The starting design was an antibody Fv directed against TusB, a sulfur transfer complex subunit from Gallibacterium, and it had no reliably predicted position on that target. All structures were computed, and the effect of each mutation was inferred from how a structure prediction rated the interface, not from measurement.

Target sequence: MLYTFANRQYDIQWLQQIFQQLTAQDMVLLWQDGVLLPLKYPTLFNQLAQYLLLENDVAARGIAPVLSKIATNAKCIDLSQTVQITEDYYPQINL

Starting design: VH: QVQLVQSGAEVKKPGASVKVSCKAFGYTFTRYDIHWVRQAPGQGLEWVGWINPKNGKTNYAQKFQGRVTMTRDTSISTAYMELSRLRSDDTAVYYCARGERYRNDLDIWGQGTMVTVSS VL: DIQMTQSPSSVSASVGDRVTIACRASESVGSFLNWYQQRPGKAPQLLIYAASNLQSGVPSRFSGSGSGTDFTLTINSLQPEDFATYYCQQSDSSSLTFGGGTKLEIK

In silico complex, binder last:
Amino acid sequence: MLYTFANRQYDIQWLQQIFQQLTAQDMVLLWQDGVLLPLKYPTLFNQLAQYLLLENDVAARGIAPVLSKIATNAKCIDLSQTVQITEDYYPQINL
Amino acid sequence: QVQLVQSGAEVKKPGASVKVSCKAFGYTFTRYDIHWVRQAPGQGLEWVGWINPKNGKTNYAQKFQGRVTMTRDTSISTAYMELSRLRSDDTAVYYCARGERYRNDLDIWGQGTMVTVSS
Amino acid sequence: DIQMTQSPSSVSASVGDRVTIACRASESVGSFLNWYQQRPGKAPQLLIYAASNLQSGVPSRFSGSGSGTDFTLTINSLQPEDFATYYCQQSDSSSLTFGGGTKLEIK
């Protein structure tokens, strides 16, 4: 499955439950205000093997330098790669 | 069972081309990227490039840009690597390996194909 | 390209020993560092992905640590089957690179 997060804040216990159920067949994508989540919940996101950030939304918020220090298991992707990820990880769940 | 099975050993002269095949079994071929990695005798591993079998997009190491072509046939779950204008220093075992898209952890490897380039 | 430097290039050890292998990246790769084992005449096998995650079927005596530029593979209580060559590989950039390898030999 592709789990997408667009909001800057979620219930942390709810996020923990979702992350505990992830498998190798799942992918987490943060976009819009969701790119702020690793700044807010760094310990939680550091538990993931990997997650993805939409580079446009990171750049728009000026947080790339801070994210590079704290989100060592994140990769930035562009819009073309985002289209590909939605085809590779299905179904998409927008949160 | 998940596996990758490669074509047999090749002997080539300098200036020729070689095309190595890699057939996938036991998984959805278009779900993962196929990487090619070579190893010269007694040497380490060298990444050549990858292909996305779903859309055919490729990414090649700078060293091989212009000499390597990676293709696939999804109907038979097979990836190909063609290396042209061969030189003696292209002599190596060529591996294909499956990589999770965007993670690039190579979890399943083919048995390798020896390519020997000699005059 | 991100250069990966492994040390030592070889190490001699006995069954039961603890061995540590280092890998250094020329620039930060975050946690995107994998470890492979290659036995003589065989294809490489994935041991550890994303710096510290053990691949399925890999014995728990293997562990990985580090982030950024400095990474370590540790093998606790060496077994006869562990005498092989070990490679690190960064997966952060679009152009993957391997370390030069560390050969683990029986003393």
């Amino acid at each position: 499955m592709l789990y997408t997060f667009a909001n800057r804040q979620y219930d942390i216990q709810w996020l923990q439950q979702i992350f505990q159920q992830l498998t190798a067949q799942d992918m987490v994508l943060l976009w819009q205000d969701g790119v702020l989540l690793p700044l807010k919940y760094p310990t939680l996101f550091n538990q993931l093997a990997q997650y993805l950030l939409l580079e446009n939304d990171v750049a728009a918020r000026g947080i790339a330098p801070v994210l590079s220090k704290i989100a060592t298991n994140a990769k930035c992707i562009d819009l073309s790669q985002t289209v590909q990820i939605t085809e590779d990880y299905y179904p998409q769940i927008n949160l | 069972q998940v596996q990758l099975v490669q074509s047999g050993a090749e002997v080539k002269k300098p200036g020729a081309s070689v095309k190595v095949s890699c057939k996938a079994f036991g998984y959805t071929f278009t779900r993962y990227d196929i990487h090619w990695v070579r190893q010269a005798p007694g040497q380490g591993l060298e990444w050549v490039g990858w292909i996305n079998p779903k859309n055919g997009k490729t990414n090649y190491a700078q060293k091989f840009q212009g000499r390597v072509t990676m293709t696939r046939d999804t109907s038979i779950s097979t990836a190909y690597m063609e290396l042209s204008r061969l030189r003696s220093d292209d002599t190596a075992v060529y591996y294909c390996a499956r990589g999770e898209r965007y993670r690039n952890d190579l979890d399943i490897w083919g048995q390798g194909t020896m390519v020997t380039v000699s005059s | 390209d991100i250069q990966m430097t492994q040390s030592p290039s070889s190490v001699s050890a006995s069954v039961g020993d603890r061995v540590t292998i280092a890998c250094r990246a020329s620039e930060s790769v975050g946690s995107f560092l994998n470890w492979y084992q290659q036995r003589p005449g065989k294809a490489p096998q994935l041991l550890i992905y994303a710096a510290s995650n053990l691949q399925s079927g890999v014995p728990s005596r293997f562990s990985g640590s580090g982030s950024g530029t400095d990474f370590t593979l540790t093998i606790n209580s060496l077994q006869p089957e562990d005498f092989a060559t070990y490679y690190c590989q960064q997966s952060d950039s679009s152009s993957l690179t391997f370390g030069g390898g560390t050969k683990l030999e029986i003393k």

Binder residues are marked HC (heavy chain) or LC (light chain), and unmarked residues belong to TusB. Numbering runs sequentially along each chain and follows no antibody convention.

The first mutant, with aspartate in place of LC Ser91 in CDR-L3, was less likely to bind than the starting design, by the model. A small, neutral hydroxyl side chain became a negatively charged one. Neither design was placed with confidence, so contacts could not explain the decline.

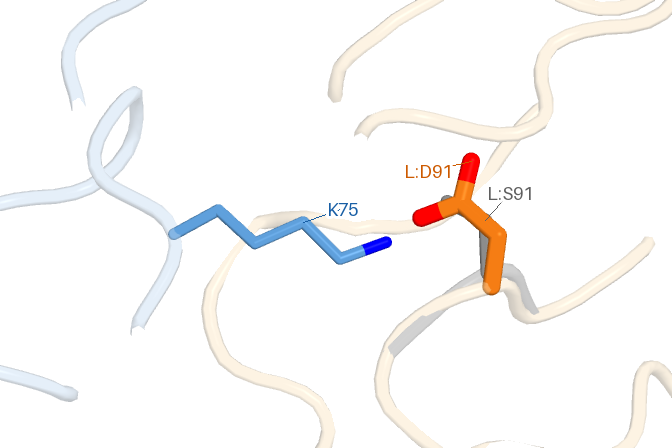
Aspartate (orange) in place of LC Ser91 (gray), with target Lys75 (blue) and the earlier binder laid onto the mutant's pose. The close-ups each come from a single predicted structure, whose polar contacts are dashed; the text follows the consensus of the predictions, so the two can differ.

Tyrosine in place of LC Asn53 in CDR-L2 lowered predicted affinity. Exchanging a compact amide for a large aromatic ring left the binder's position uncertain, and no structural cause could be assigned.

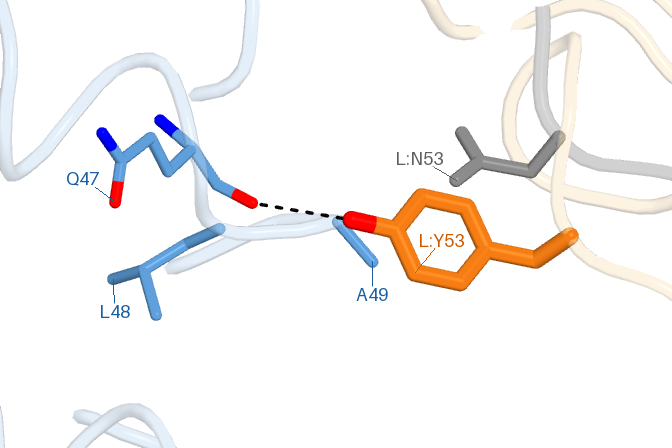
Tyrosine in place of LC Asn53, with target Gln47, Leu48 and Ala49.

With tyrosine in place of HC Arg101 in CDR-H3, predicted binding was weaker. The loop gave up a flexible, positively charged side chain, but again there were no dependable contacts to compare. The starting design remained the running best.

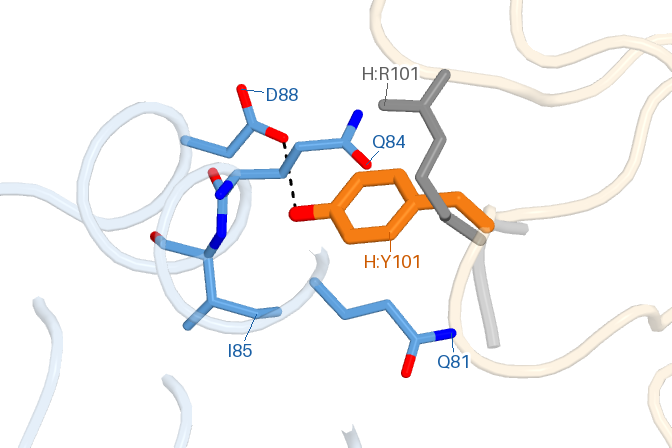
Tyrosine in place of HC Arg101, with target Gln81, Gln84, Ile85 and Asp88 and the earlier binder laid onto the mutant's pose.

Lysine in place of LC Ser31 in CDR-L1 raised predicted affinity, and this mutant became the running best. The binder now took up a defined position, in which LC Lys31 lay against Thr72 and formed a backbone-to-backbone hydrogen bond with it. Serine has the same backbone groups, so the benefit may have come from the packing surface offered by lysine's long aliphatic stem.

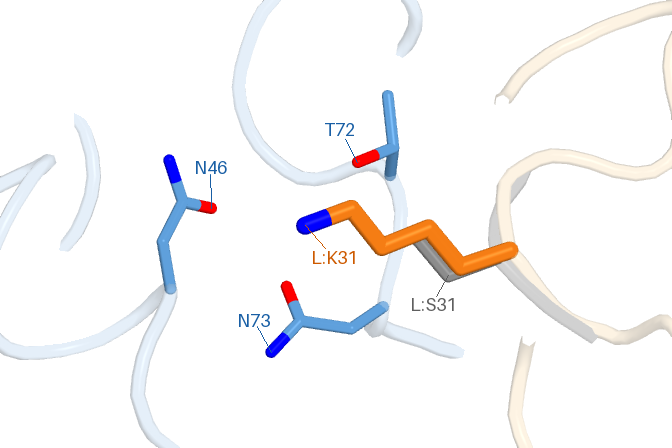
Lysine in place of LC Ser31, with target Asn46, Thr72 and Asn73.

On that background, alanine in place of HC Tyr102 in CDR-H3 made predicted binding much weaker. The tyrosine had rested against Ile85 and Tyr89, hydrogen-bonded to Asp88 and made a backbone hydrogen bond to Lys75. With alanine, the binder could no longer be placed reliably, probably because a methyl group supplied neither the ring's broad surface nor its polar tip.

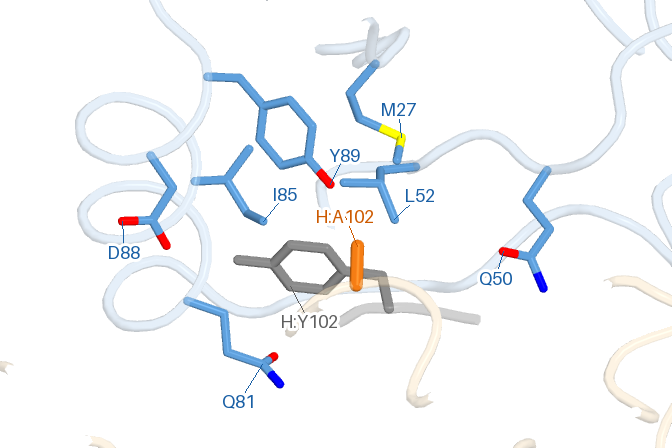
Alanine in place of HC Tyr102, with target residues including Leu52, Ile85, Asp88 and Tyr89.

The mutant with phenylalanine in place of HC Arg103 in CDR-H3 was more likely to bind, by the model, and became the running best. Arginine had packed only against Gln50, whereas phenylalanine also reached Met27, Leu52 and Lys75 on the target's strands. Methionine, leucine and the stem of lysine offer a largely nonpolar surface, which plausibly suited a hydrophobic ring better than a charged group. Elsewhere, HC Tyr102 gained packing with Gln81, LC Lys31 with Asn73, and LC Asn53 with Ala49. Packing was lost between HC Arg101 and Asp88 and between LC Phe32 and Gln50.

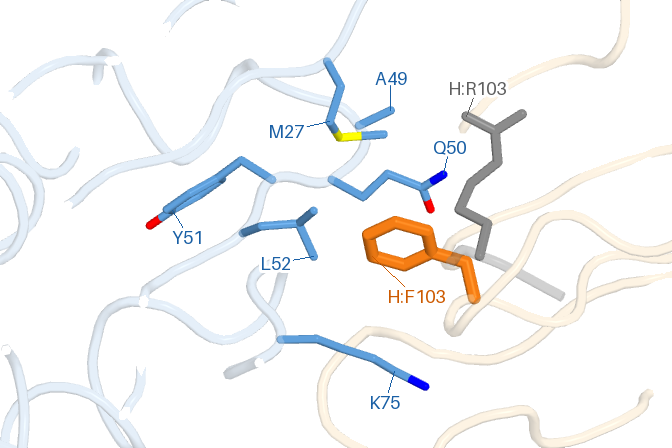
Phenylalanine in place of HC Arg103, with target residues including Met27, Gln50, Leu52 and Lys75.

Serine in place of HC Arg101 gave a much lower predicted affinity than the new running best. The arginine had lain along Gln84 and formed a salt bridge with Asp88, both on a target helix. Serine is short and uncharged, and the loss of that reach and charge pairing may explain why the mutant had no settled position.

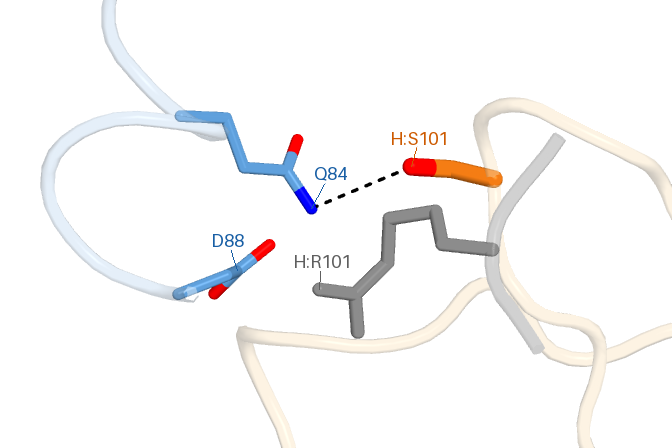
Serine in place of HC Arg101, with target Gln84 and Asp88.

Tyrosine in place of LC Lys31 left the binder far less likely to bind, by the model. Lysine had kept its backbone hydrogen bond with Thr72 and fitted against both Thr72 and Asn73, but the mutant's placement was unreliable. As serine had also fared worse here, this target loop appeared to favor a long, flexible side chain over either a small one or a rigid ring.

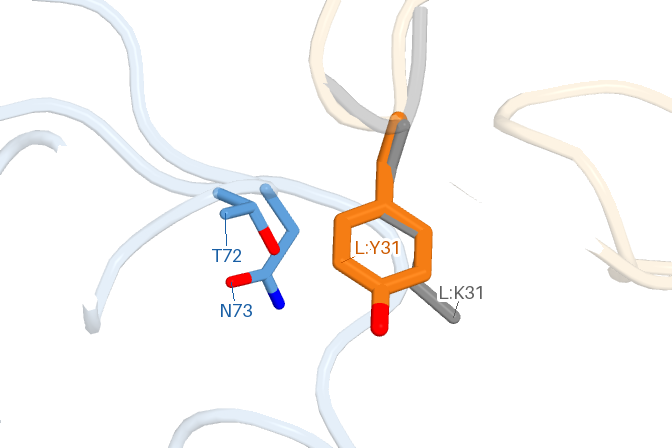
Tyrosine in place of LC Lys31, with target Thr72 and Asn73 and the mutant laid onto the earlier design's pose.

With aspartate in place of LC Phe32 in CDR-L1, predicted affinity fell sharply. The phenyl ring had covered Asn73, Ala74 and Lys75, where a target loop runs into a strand, and without it the binder's position became uncertain. A carboxylate could in principle pair with Lys75, but the ring's packing seemed to matter more.

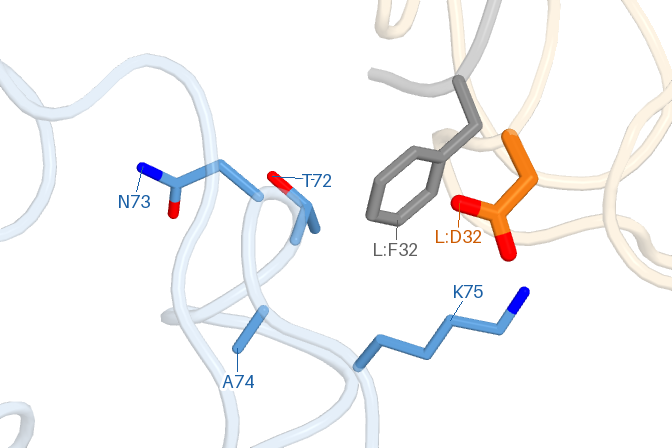
Aspartate in place of LC Phe32, with target Thr72, Asn73, Ala74 and Lys75.

Tyrosine in place of HC Phe103 greatly weakened predicted binding. The mutation added only a hydroxyl to the ring that sat among Met27, Gln50, Leu52 and Lys75, yet no dependable arrangement of the complex remained. The site may have lacked room at the tip of the rigid ring, or a hydrogen-bonding partner for a hydroxyl buried there.

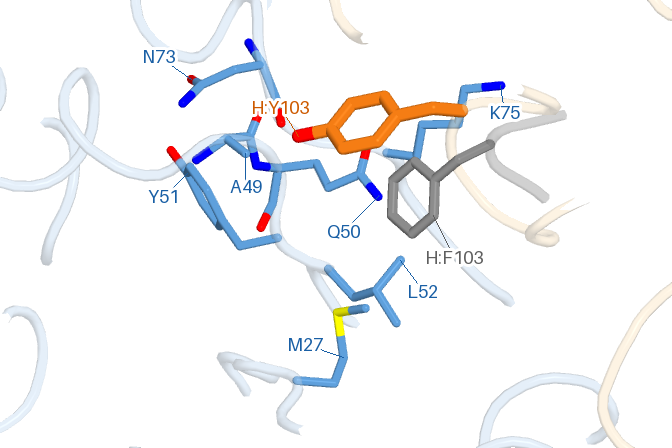
Tyrosine in place of HC Phe103, with target residues including Met27, Gln50, Leu52 and Lys75 and the mutant laid onto the earlier design's pose.

Valine in place of HC Phe103 also gave much lower predicted affinity, with no clear placement on the target. Valine is hydrophobic, but its short, branched side chain probably could not span the surface that phenylalanine had covered. Nonpolar character alone did not appear sufficient.

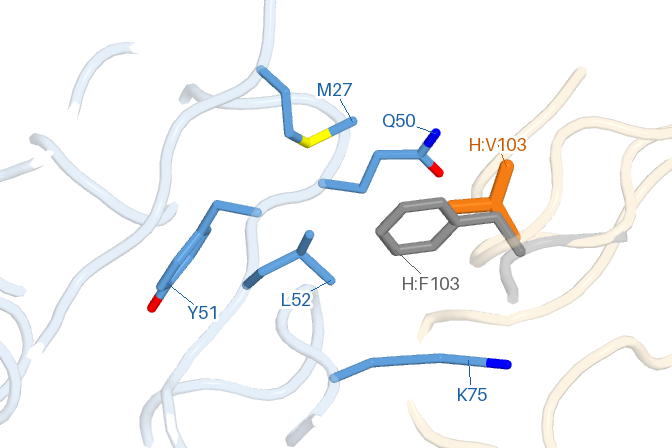
Valine in place of HC Phe103, with target Met27, Gln50, Tyr51, Leu52 and Lys75 and the mutant laid onto the earlier design's pose.

The mutant carrying methionine in place of LC Tyr49, a framework residue, was far less likely to bind, by the model. The tyrosine had leaned against Ala49 in a target loop, and the mutant lost its defined position. So modest a contact did not readily explain the size of the effect, although the ring may also have supported the neighboring binder loops.

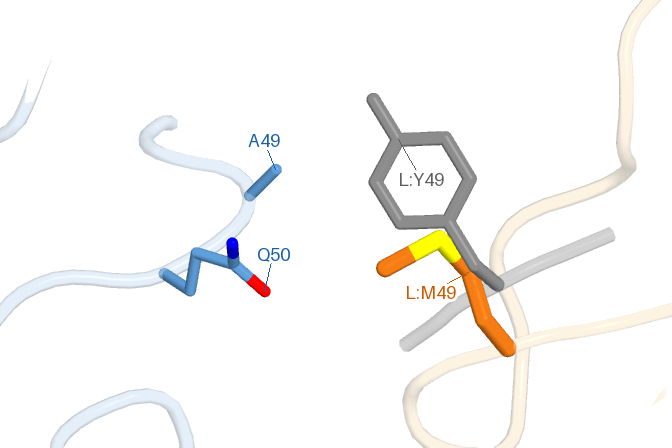
Methionine in place of LC Tyr49, with target Ala49 and Gln50.

Arginine in place of HC Tyr102 sharply lowered predicted affinity. In the running best, the tyrosine contacted Gln81 and Ile85, hydrogen-bonded to Gln84 and retained its backbone bond to Lys75. Arginine, like alanine, left the complex poorly defined, suggesting that length and hydrogen-bonding capacity could not substitute for the aromatic ring.

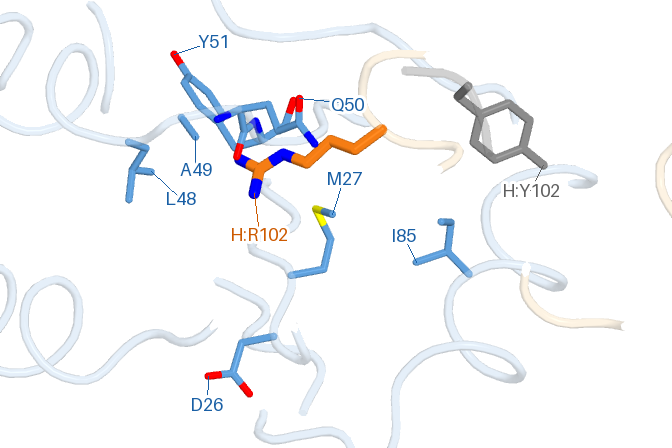
Arginine in place of HC Tyr102, with target residues including Met27, Gln50 and Ile85 and the mutant laid onto the earlier design's pose.

With valine in place of HC Arg31 in CDR-H1, predicted binding was far weaker. The arginine had hydrogen-bonded to the backbone of Asp88 and lain against Asp88 and Tyr89 at the end of the helix. Valine has neither that reach nor a side-chain hydrogen-bond donor, a likely reason why the mutant could not be positioned with confidence.

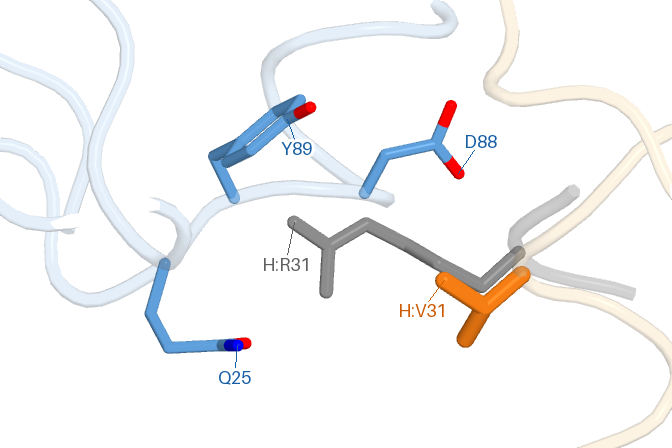
Valine in place of HC Arg31, with target Gln25, Asp88 and Tyr89.

Glutamate in place of HC Phe103 made the binder much less likely to bind, by the model, and left its placement unresolved. Despite the nearby positive charge of Lys75, a carboxylate was presumably a poor replacement for the ring beside Met27 and Leu52. The running best still carried only the mutations to LC Lys31 and HC Phe103.

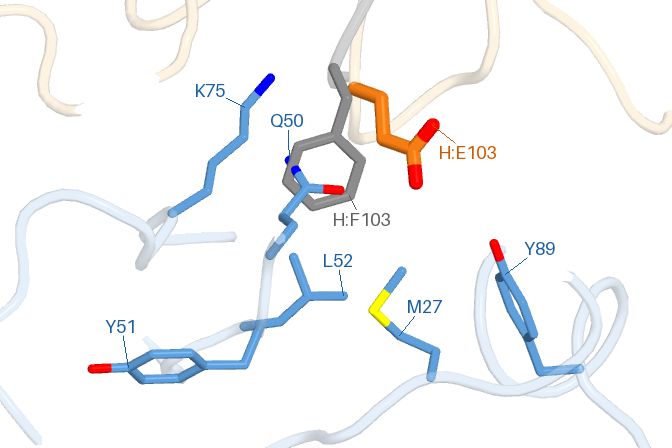
Glutamate in place of HC Phe103, with target residues including Met27, Gln50, Leu52 and Lys75.

Glutamine in place of HC Asp105 in CDR-H3 made predicted binding much stronger, and the mutation was kept. Both side chains merely grazed Gln50, so direct contacts did not account for the gain. The differences appeared at HC Tyr102, which exchanged packing against Gln81 for packing against Leu52 and gained hydrogen bonds to Asp88 and the backbone of Ile85. Replacing a negative charge with a longer, neutral amide may have let the loop seat that tyrosine more favorably.

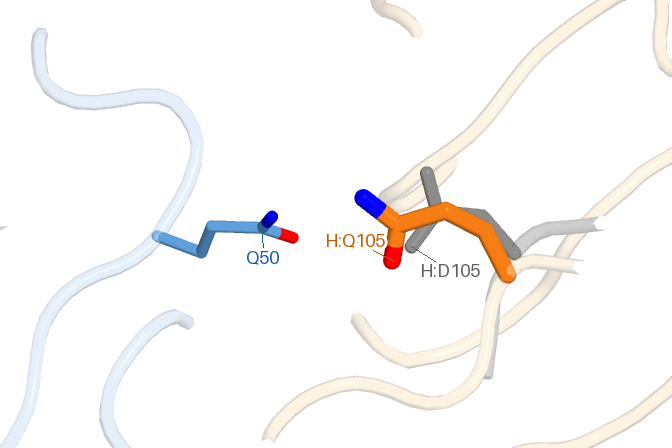
Glutamine in place of HC Asp105, with target Gln50.

This mutant, combining LC Lys31, HC Phe103 and HC Gln105, was the best of the series. Its predicted affinity was far higher than that of the starting design, and its interface was modelled with confidence.

Final design: VH: QVQLVQSGAEVKKPGASVKVSCKAFGYTFTRYDIHWVRQAPGQGLEWVGWINPKNGKTNYAQKFQGRVTMTRDTSISTAYMELSRLRSDDTAVYYCARGERYFNQLDIWGQGTMVTVSS VL: DIQMTQSPSSVSASVGDRVTIACRASESVGKFLNWYQQRPGKAPQLLIYAASNLQSGVPSRFSGSGSGTDFTLTINSLQPEDFATYYCQQSDSSSLTFGGGTKLEIK

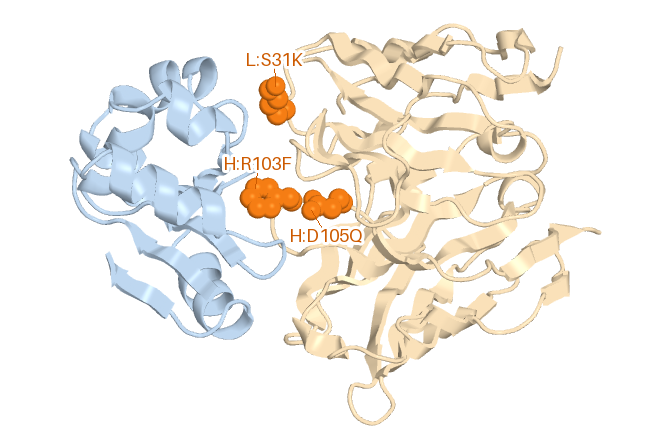
The whole final complex, with TusB in pale blue, the binder in pale orange and the side chains that differ from the starting design as orange spheres.

Overall, the predictions favored an interface built around CDR-H3, with three adjacent residues in distinct roles. HC Arg101 supplied a long, positive side chain to pair with Asp88. HC Tyr102 set an aromatic ring against Leu52, Ile85 and Tyr89, with hydrogen bonds to Gln84, Asp88 and the Ile85 backbone and a backbone bond to Lys75. HC Phe103 fitted an unsubstituted ring among Met27, Gln50, Tyr51, Leu52 and Lys75. Nearby, at HC position 105, neutral glutamine was preferred to aspartate despite making little contact.

Around this core, the favored design met the target helix and its end with polar side chains. HC Arg31 engaged Asp88 and Tyr89, while three untested residues added a salt bridge (HC Lys54 to Glu87) and hydrogen bonds (HC Asn52 to Gln84, HC Glu100 to Tyr89). Along Thr72 to Lys75, the predictions favored the flexible LC Lys31 beside the aromatic LC Phe32, with the small LC Ser91 making a backbone hydrogen bond to Lys75. The ring of LC Tyr49 and the compact LC Asn53 met Gln50 and Ala49, respectively. The predictions disfavored removing the arginines that faced Asp88, replacing interface rings with small, flexible or charged side chains, introducing aspartate at LC position 91, and putting tyrosine at LC positions 31 or 53 or at HC position 103.